The target was cytidine deaminase from Sphingomonadales, an enzyme that converts cytidine to uridine.

Target sequence: MREVAGRVLLDAAREAAVHAHAPYSRFGVGAAVLLTDGQIVTGTNLENASYGLSLCAETVALATANAQGHFREIVAIGVIGGALGKDGSLGGSALVTPCGRCRQIINEAVQLGGRDIDIYCGSADGDDFAHFRASELLPHAFGPADLGIR

Its site combined the N-terminal helix, neighbouring strands and charged loops, and was addressed by a 69-residue minibinder with two helices joined by a loop.

Starting binder: QSELERAERELRKEILTHAAYVEIYEAEEAEAEAARVEDFGPEEARVRRVNAGFKRRIRRMEREVRALQ

Predicted starting complex, target first:
């Protein structure tokens, strides 16, 4: 049972989501990654007027961790999202899970770090969350090992 | 007072983050034990160093909060 880890990471993700740039969808997402050294790095979705250029919160958090030299050191990820209110708050009861592109990027970190990654998915309004392993969300993933990279 | 409230929030966050870190690595240790994995080497050493770091930072933050009270 990983109740503390889920709550801590989802709280950090919720706090970060206040800064989401999501004017087009009005759906804000925050992510928090826990590193092997105990640090927490956060990210938000970063939408673009050209929708294909939009970045998910998980991608931003992982890219930030990579910019700090920690891409191989990802232990766990929390993700939370919801409809943006006028004051920047999040609303809604749906659990947000990583999209397929983010599952592929998380798999990159799994294989390079040599560690499956815990993924906590929460809702904006509730205290409940779901817990997954990255390998459960993207089984039989194509990744660095298939190209001879370790 | 605002400075005290910030210091108290930072302390609580550090305590909770440490608890989360311990929770995850205790679960991984239990899984490794059940699978009869004998080599705990580099991971255990890193966890010990990180736990010591958390404890040191928490003690420092506790002193800061006390000084602001």
């Amino acid at each position: 049972m990983r109740e503390v880890a889920g709550r801590v990471l989802l709280d950090a993700a919720r706090e970060a989501a206040v800064h989401a740039h999501a004017p087009y969808s009005r759906f804000g997402v925050g992510a928090a990654v826990l590193l092997t050294d105990g640090q927490i790095v956060t990210g938000t979705n970063l939408e673009n007027a050209s929708y294909g250029l939009s970045l998910c919160a998980e991608t931003v958090a992982l890219a930030t961790a990579n910019a700090q030299g920690h891409f191989r050191e990802i232990v766990a990820i929390g993700v939370i999202g919801g409809a943006l209110g006028k004051d920047g708050s999040l609303g809604g009861s749906a659990l947000v899970t990583p999209c397929g592109r983010c599952r592929q990027i998380i798999n990159e970190a799994v294989q390079l770090g040599g560690r499956d990654i815990d993924i906590y998915c929460g809702s904006a309004d509730g205290d409940d969350f779901a817990h997954f392993r990255a390998s459960e969300l993207l089984p039989h993933a194509f990744g660095p090992a298939d190209l001879g990279i370790r | 007072q605002s400075e005290l409230e910030r210091a108290e929030r930072e302390l609580r966050k550090e305590i909770l983050t440490h608890a989360a870190y311990v929770e995850i690595y205790e679960a991984e240790e239990a899984e490794a034990e059940a699978a009869r994995v004998e080599d705990f080497g580099p991971e255990e050493a890193r966890v010990r160093r990180v736990n010591a770091g958390f404890k040191r930072r928490i003690r420092r933050m506790e002193r800061e909060v006390r000084a602001l009270q």

Target V4, A5, V8, I40 and V75 offered nonpolar surface, bordered by R2, E15, R115, D118 and the T36–G38 turn. All structures and binding outcomes here were computed, and none was measured experimentally. Each mutant was made from, and compared with, the best design so far, called the reference.

## Mutant 1: E28D, V50R

Introducing E28D and V50R brought a steep decline in predicted binding. Binder E28 had sat near the like-charged target D118, and V50 against target D37. The mutant could not be placed reliably, leaving the responsible replacement unknown.

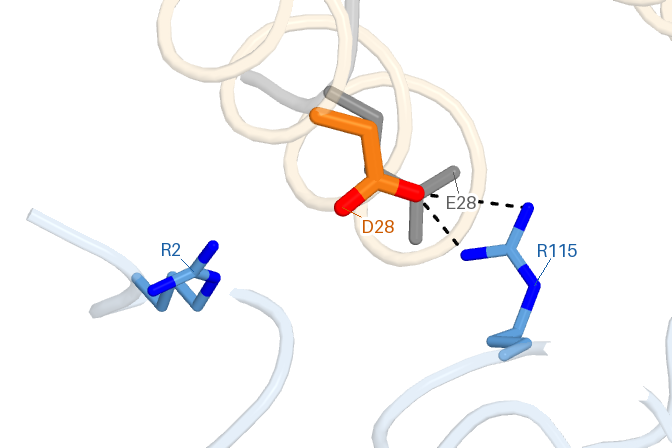
E28D near target R2 and R115, with the old side chain gray, the new one orange and target residues blue. These views use one predicted model apiece and draw its polar contacts as dashes; a bond that most other predictions lack is treated as absent in the text.

## Mutant 2: Y21H, R46Y

Binding was modelled for Y21H with R46Y, which hurt it badly. Binder Y21 had lain against target T36 and G38, hydrogen-bonding to the T36 backbone, while binder R46 also touched T36. No dependable pose emerged, perhaps because histidine lacked tyrosine's reach.

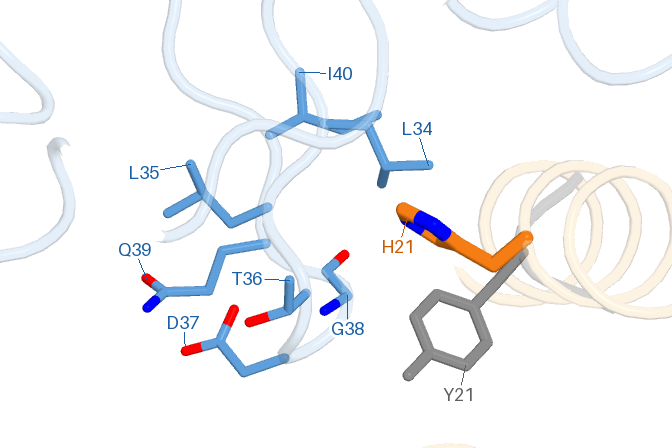
Y21H overlaid on the earlier pose, beside target L34 through I40.

## Mutant 3: I24E, E31D

The predicted affinity of the I24E, E31D mutant came out far behind the reference. Binder I24 had contacted target A5 and V75, and E31 had formed salt bridges with target R2 and R133. Burying a charge or shortening the bridging side chain could explain why the binder's position became uncertain.

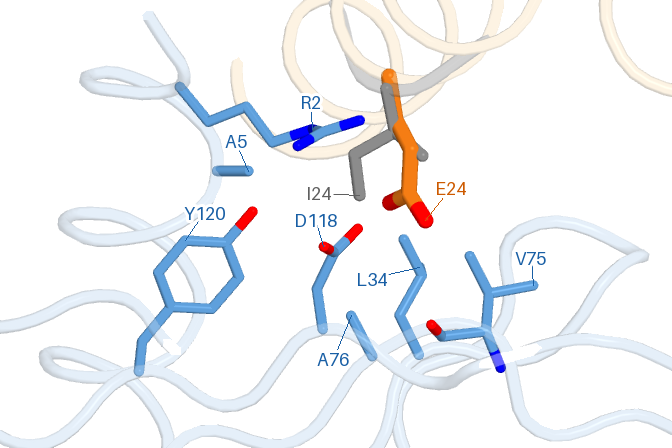
I24E overlaid on the earlier pose, near target A5, L34 and V75.

## Mutant 4: Y21K, E31D

Against the target, Y21K and E31D made for a much worse predicted binder, without a settled pose. Flexible lysine probably substituted poorly for the ring over target T36 and G38, although aspartate may also have weakened the bridges to target R2 and R133.

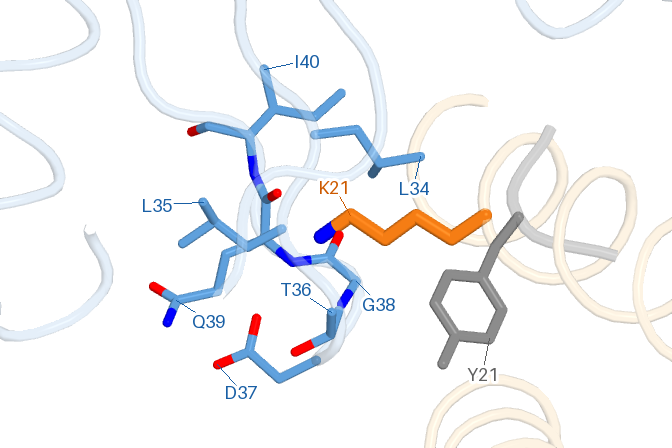
Y21K overlaid on the earlier pose, near target T36, D37 and G38.

## Mutant 5: V22I, P42W

The affinity prediction for V22I with P42W was an improvement over the reference. Binder position 22 made no lasting contact before or after. In the loop, W42 reached target V75, whereas proline had lacked a steady partner, suggesting a benefit from added nonpolar contact.

Target R115 exchanged its salt bridge with binder E43 for a hydrogen bond to the G41 backbone. Binder R46 gained a hydrogen bond to target T36 and a salt bridge with E73. Both replacements were kept.

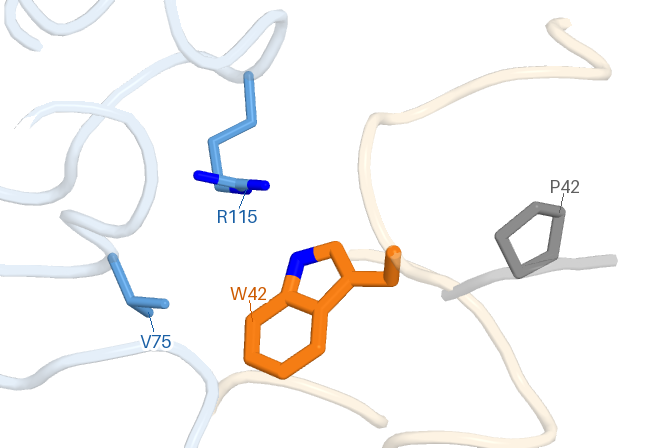
P42W near target V75 and R115, with the old binder overlaid on the new pose.

## Mutant 6: E31Y, F54S

Introducing E31Y and F54S sharply lowered predicted binding and left no trustworthy pose. The first removed the charge paired with target R2 and R133, and the second removed the ring covering target G38. Either loss could have mattered.

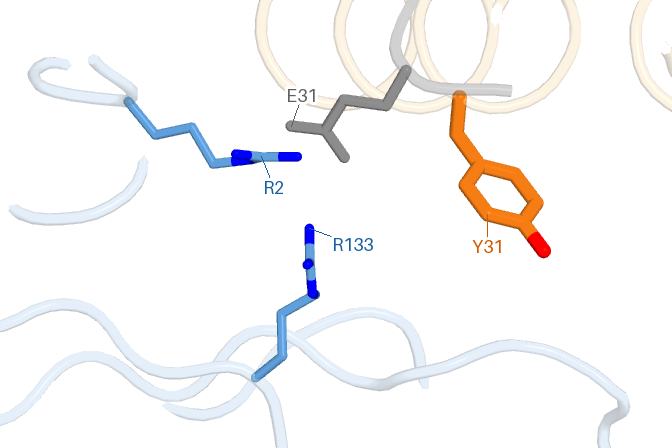
E31Y overlaid on the earlier pose, near target R2 and R133.

## Mutant 7: I24T, E28H

Binding was computed for I24T with E28H, which helped it. On the first helix, T24 retained contact with target V75 but gave up A5. Binder H28 also touched V75 and hydrogen-bonded to target D118, plausibly turning repulsion between acids into a favorable pairing. Both replacements entered the reference.

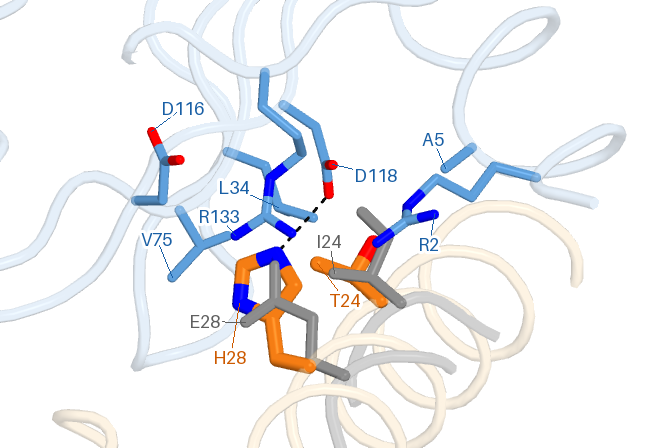
I24T and E28H near target A5, V75 and D118.

## Mutant 8: T17H, R46K

The expected affinity of the T17H, R46K mutant came out ahead of the reference. Binder H17 preserved the contact with target I40 and added a hydrogen bond to the G38 backbone. On the second helix, K46 maintained arginine's interactions with target T36 and E73 and also touched D37. Fuller engagement of this turn may explain the gain, and both replacements were carried forward.

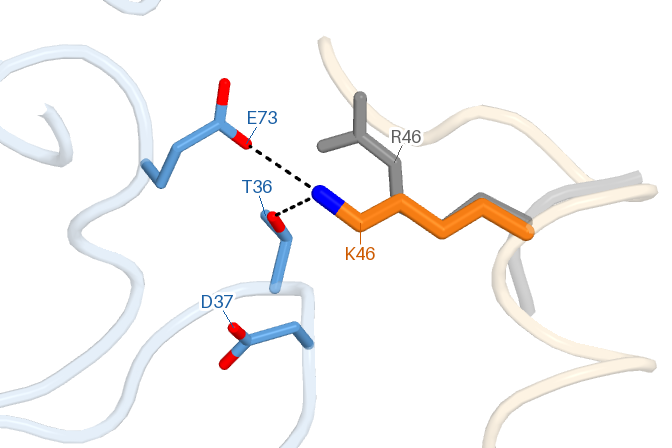
R46K near target T36, D37 and E73.

## Mutant 9: A19V, V50T

A19V and V50T made for a far poorer predicted binder, with no reliable placement. Binder A19 had only grazed target V4, while V50 had rested on target D37. Those contacts did not readily explain so large a decline.

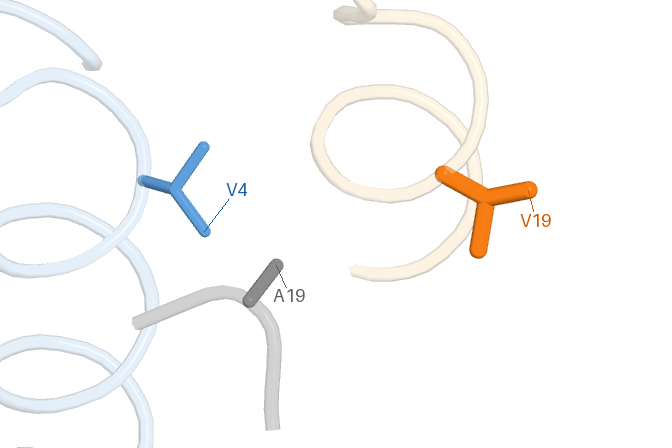
A19V overlaid on the earlier pose, near target V4.

## Mutant 10: E23Y, W42I

For E23Y with W42I, computed affinity fell far below the reference, and the pose was unresolved. Binder E23 had hydrogen-bonded to the backbone of target E3, V4 and A5. A carboxylate suits the exposed amides at a helix's beginning, a role tyrosine probably could not fill. Shrinking binder W42 may also have cost contact with target V75.

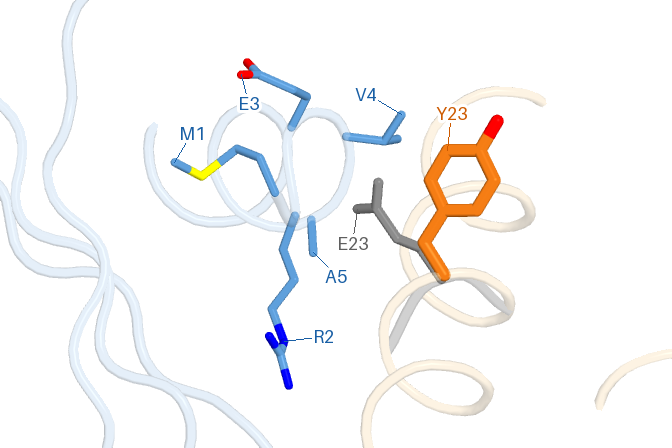
E23Y overlaid on the earlier pose, beside target M1 through A5.

## Mutant 11: Y21N, H28V

Introducing Y21N and H28V produced a large drop in predicted binding, with no credible pose. Valine could not reproduce histidine's hydrogen bond to target D118, and asparagine was probably too small to span target T36 and G38.

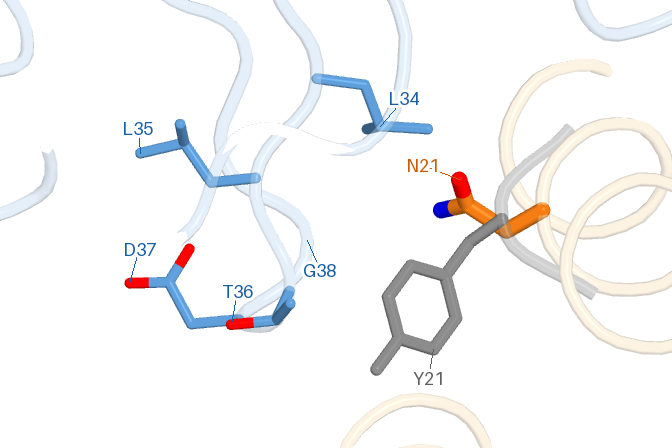
Y21N overlaid on the earlier pose, beside target L34 through G38.

## Mutant 12: E23I, K46N

Binding was modelled for E23I with K46N, which hurt it severely. The binder sat differently, with I23 against target R2, V75 and D118 and the hydrogen bonds to the target's first helix gone. Binder N46 held none of lysine's contacts with target T36, D37 and E73. Two separate anchors appeared to have been lost together.

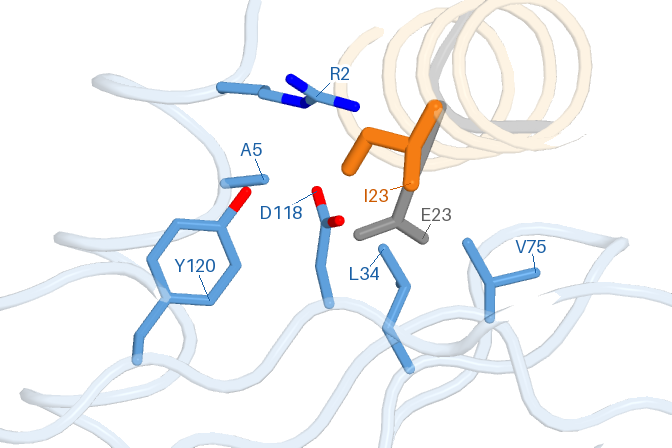
E23I near target R2, V75 and D118, with the old binder overlaid on the new pose.

## Mutant 13: H17T, F40Q

The predicted affinity of the H17T, F40Q mutant trailed the reference by a wide margin. Binder T17 still touched target I40 but lost the hydrogen bond to G38. Binder F40 had only brushed target G114 and R115, whereas Q40 made a backbone hydrogen bond to R115. The result was consistent with a useful H17 bond, although removing phenylalanine may have contributed.

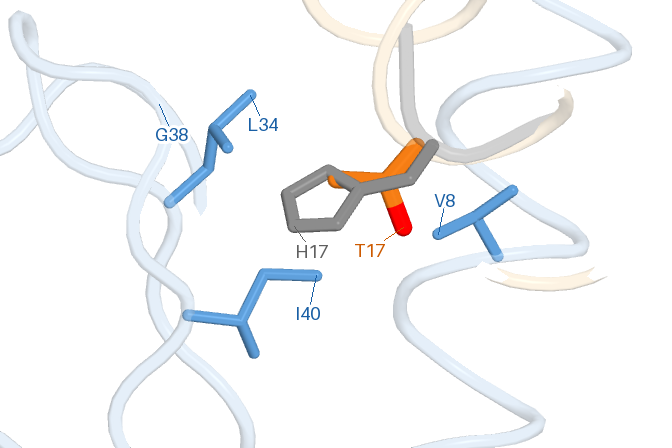
H17T near target V8, L34, G38 and I40.

## Mutant 14: T24M, H28T

Against the target, T24M and H28T made for a worse predicted binder. Binder T24 by then touched target L34 and V75, and methionine added R2, A5 and D118. Binder E31 also regained a salt bridge with target R133. However, T28 merely skimmed target R2, and the added contacts apparently failed to offset losing histidine's hold on V75 and D118.

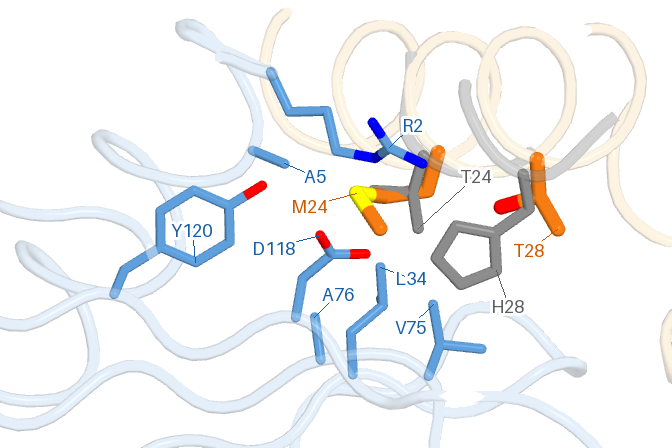
T24M and H28T near target R2, A5, L34, V75 and D118.

## Mutant 15: A19V, F54V

The affinity prediction for A19V with F54V was a large decline from the reference. Binder V19 settled against target V4, but V54 lost target G38 and binder H28 lost target V75. Removing the aromatic ring was a plausible cause, although A19V, shared with mutant 9, could not be cleared.

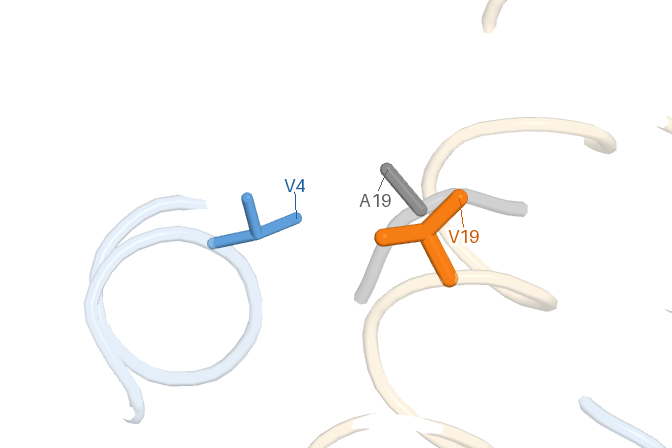
A19V beside target V4.

## Mutant 16: H17M, Y21T

Introducing H17M and Y21T greatly weakened predicted binding and left the pose uncertain. Methionine lacked histidine's hydrogen-bond donor for target G38, and threonine lacked tyrosine's reach toward target T36, so the grip on that turn probably loosened.

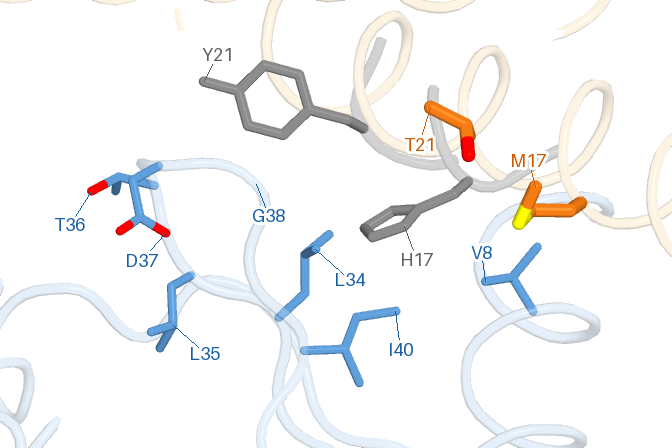
H17M and Y21T overlaid on the earlier pose, near target T36, G38 and I40.

## The resulting design

Mutant 8 was the best overall, with predicted binding far better than the start. It carried T17H, V22I, I24T, E28H, P42W and R46K.

Final binder: QSELERAERELRKEILHHAAYIETYEAHEAEAEAARVEDFGWEEAKVRRVNAGFKRRIRRMEREVRALQ

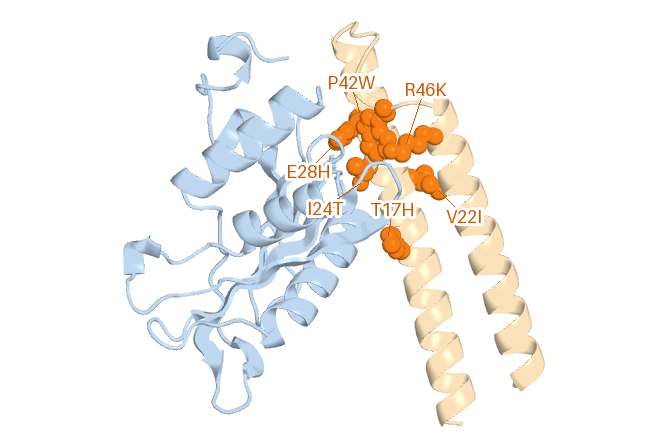
The final complex, with the target pale blue, the binder pale orange and side chains that differ from the start as orange spheres.

## What the predictions favored

Because replacements came in pairs, individual preferences remained inferences. Around the target's T36–G38 turn, the predictions favored rings that could hydrogen-bond to backbone at binder H17 and Y21, supported by nonpolar V50, aromatic F54 and a positive residue at 46 facing target E73. Along the target's first helix, they favored a carboxylate at binder 23. Small A20 and charged K13 also contacted that helix but were never varied.

Around target V75, the preferred combination was compact T24, bulky W42 and H28, which also hydrogen-bonded to target D118, while binder E31 paired with target R2. The changes to avoid were replacing binder Y21 or E23, shrinking F54, shortening or neutralizing E31, and placing acids at 24 or 28. A19V also warranted caution, since both mutants containing it were predicted to bind far worse.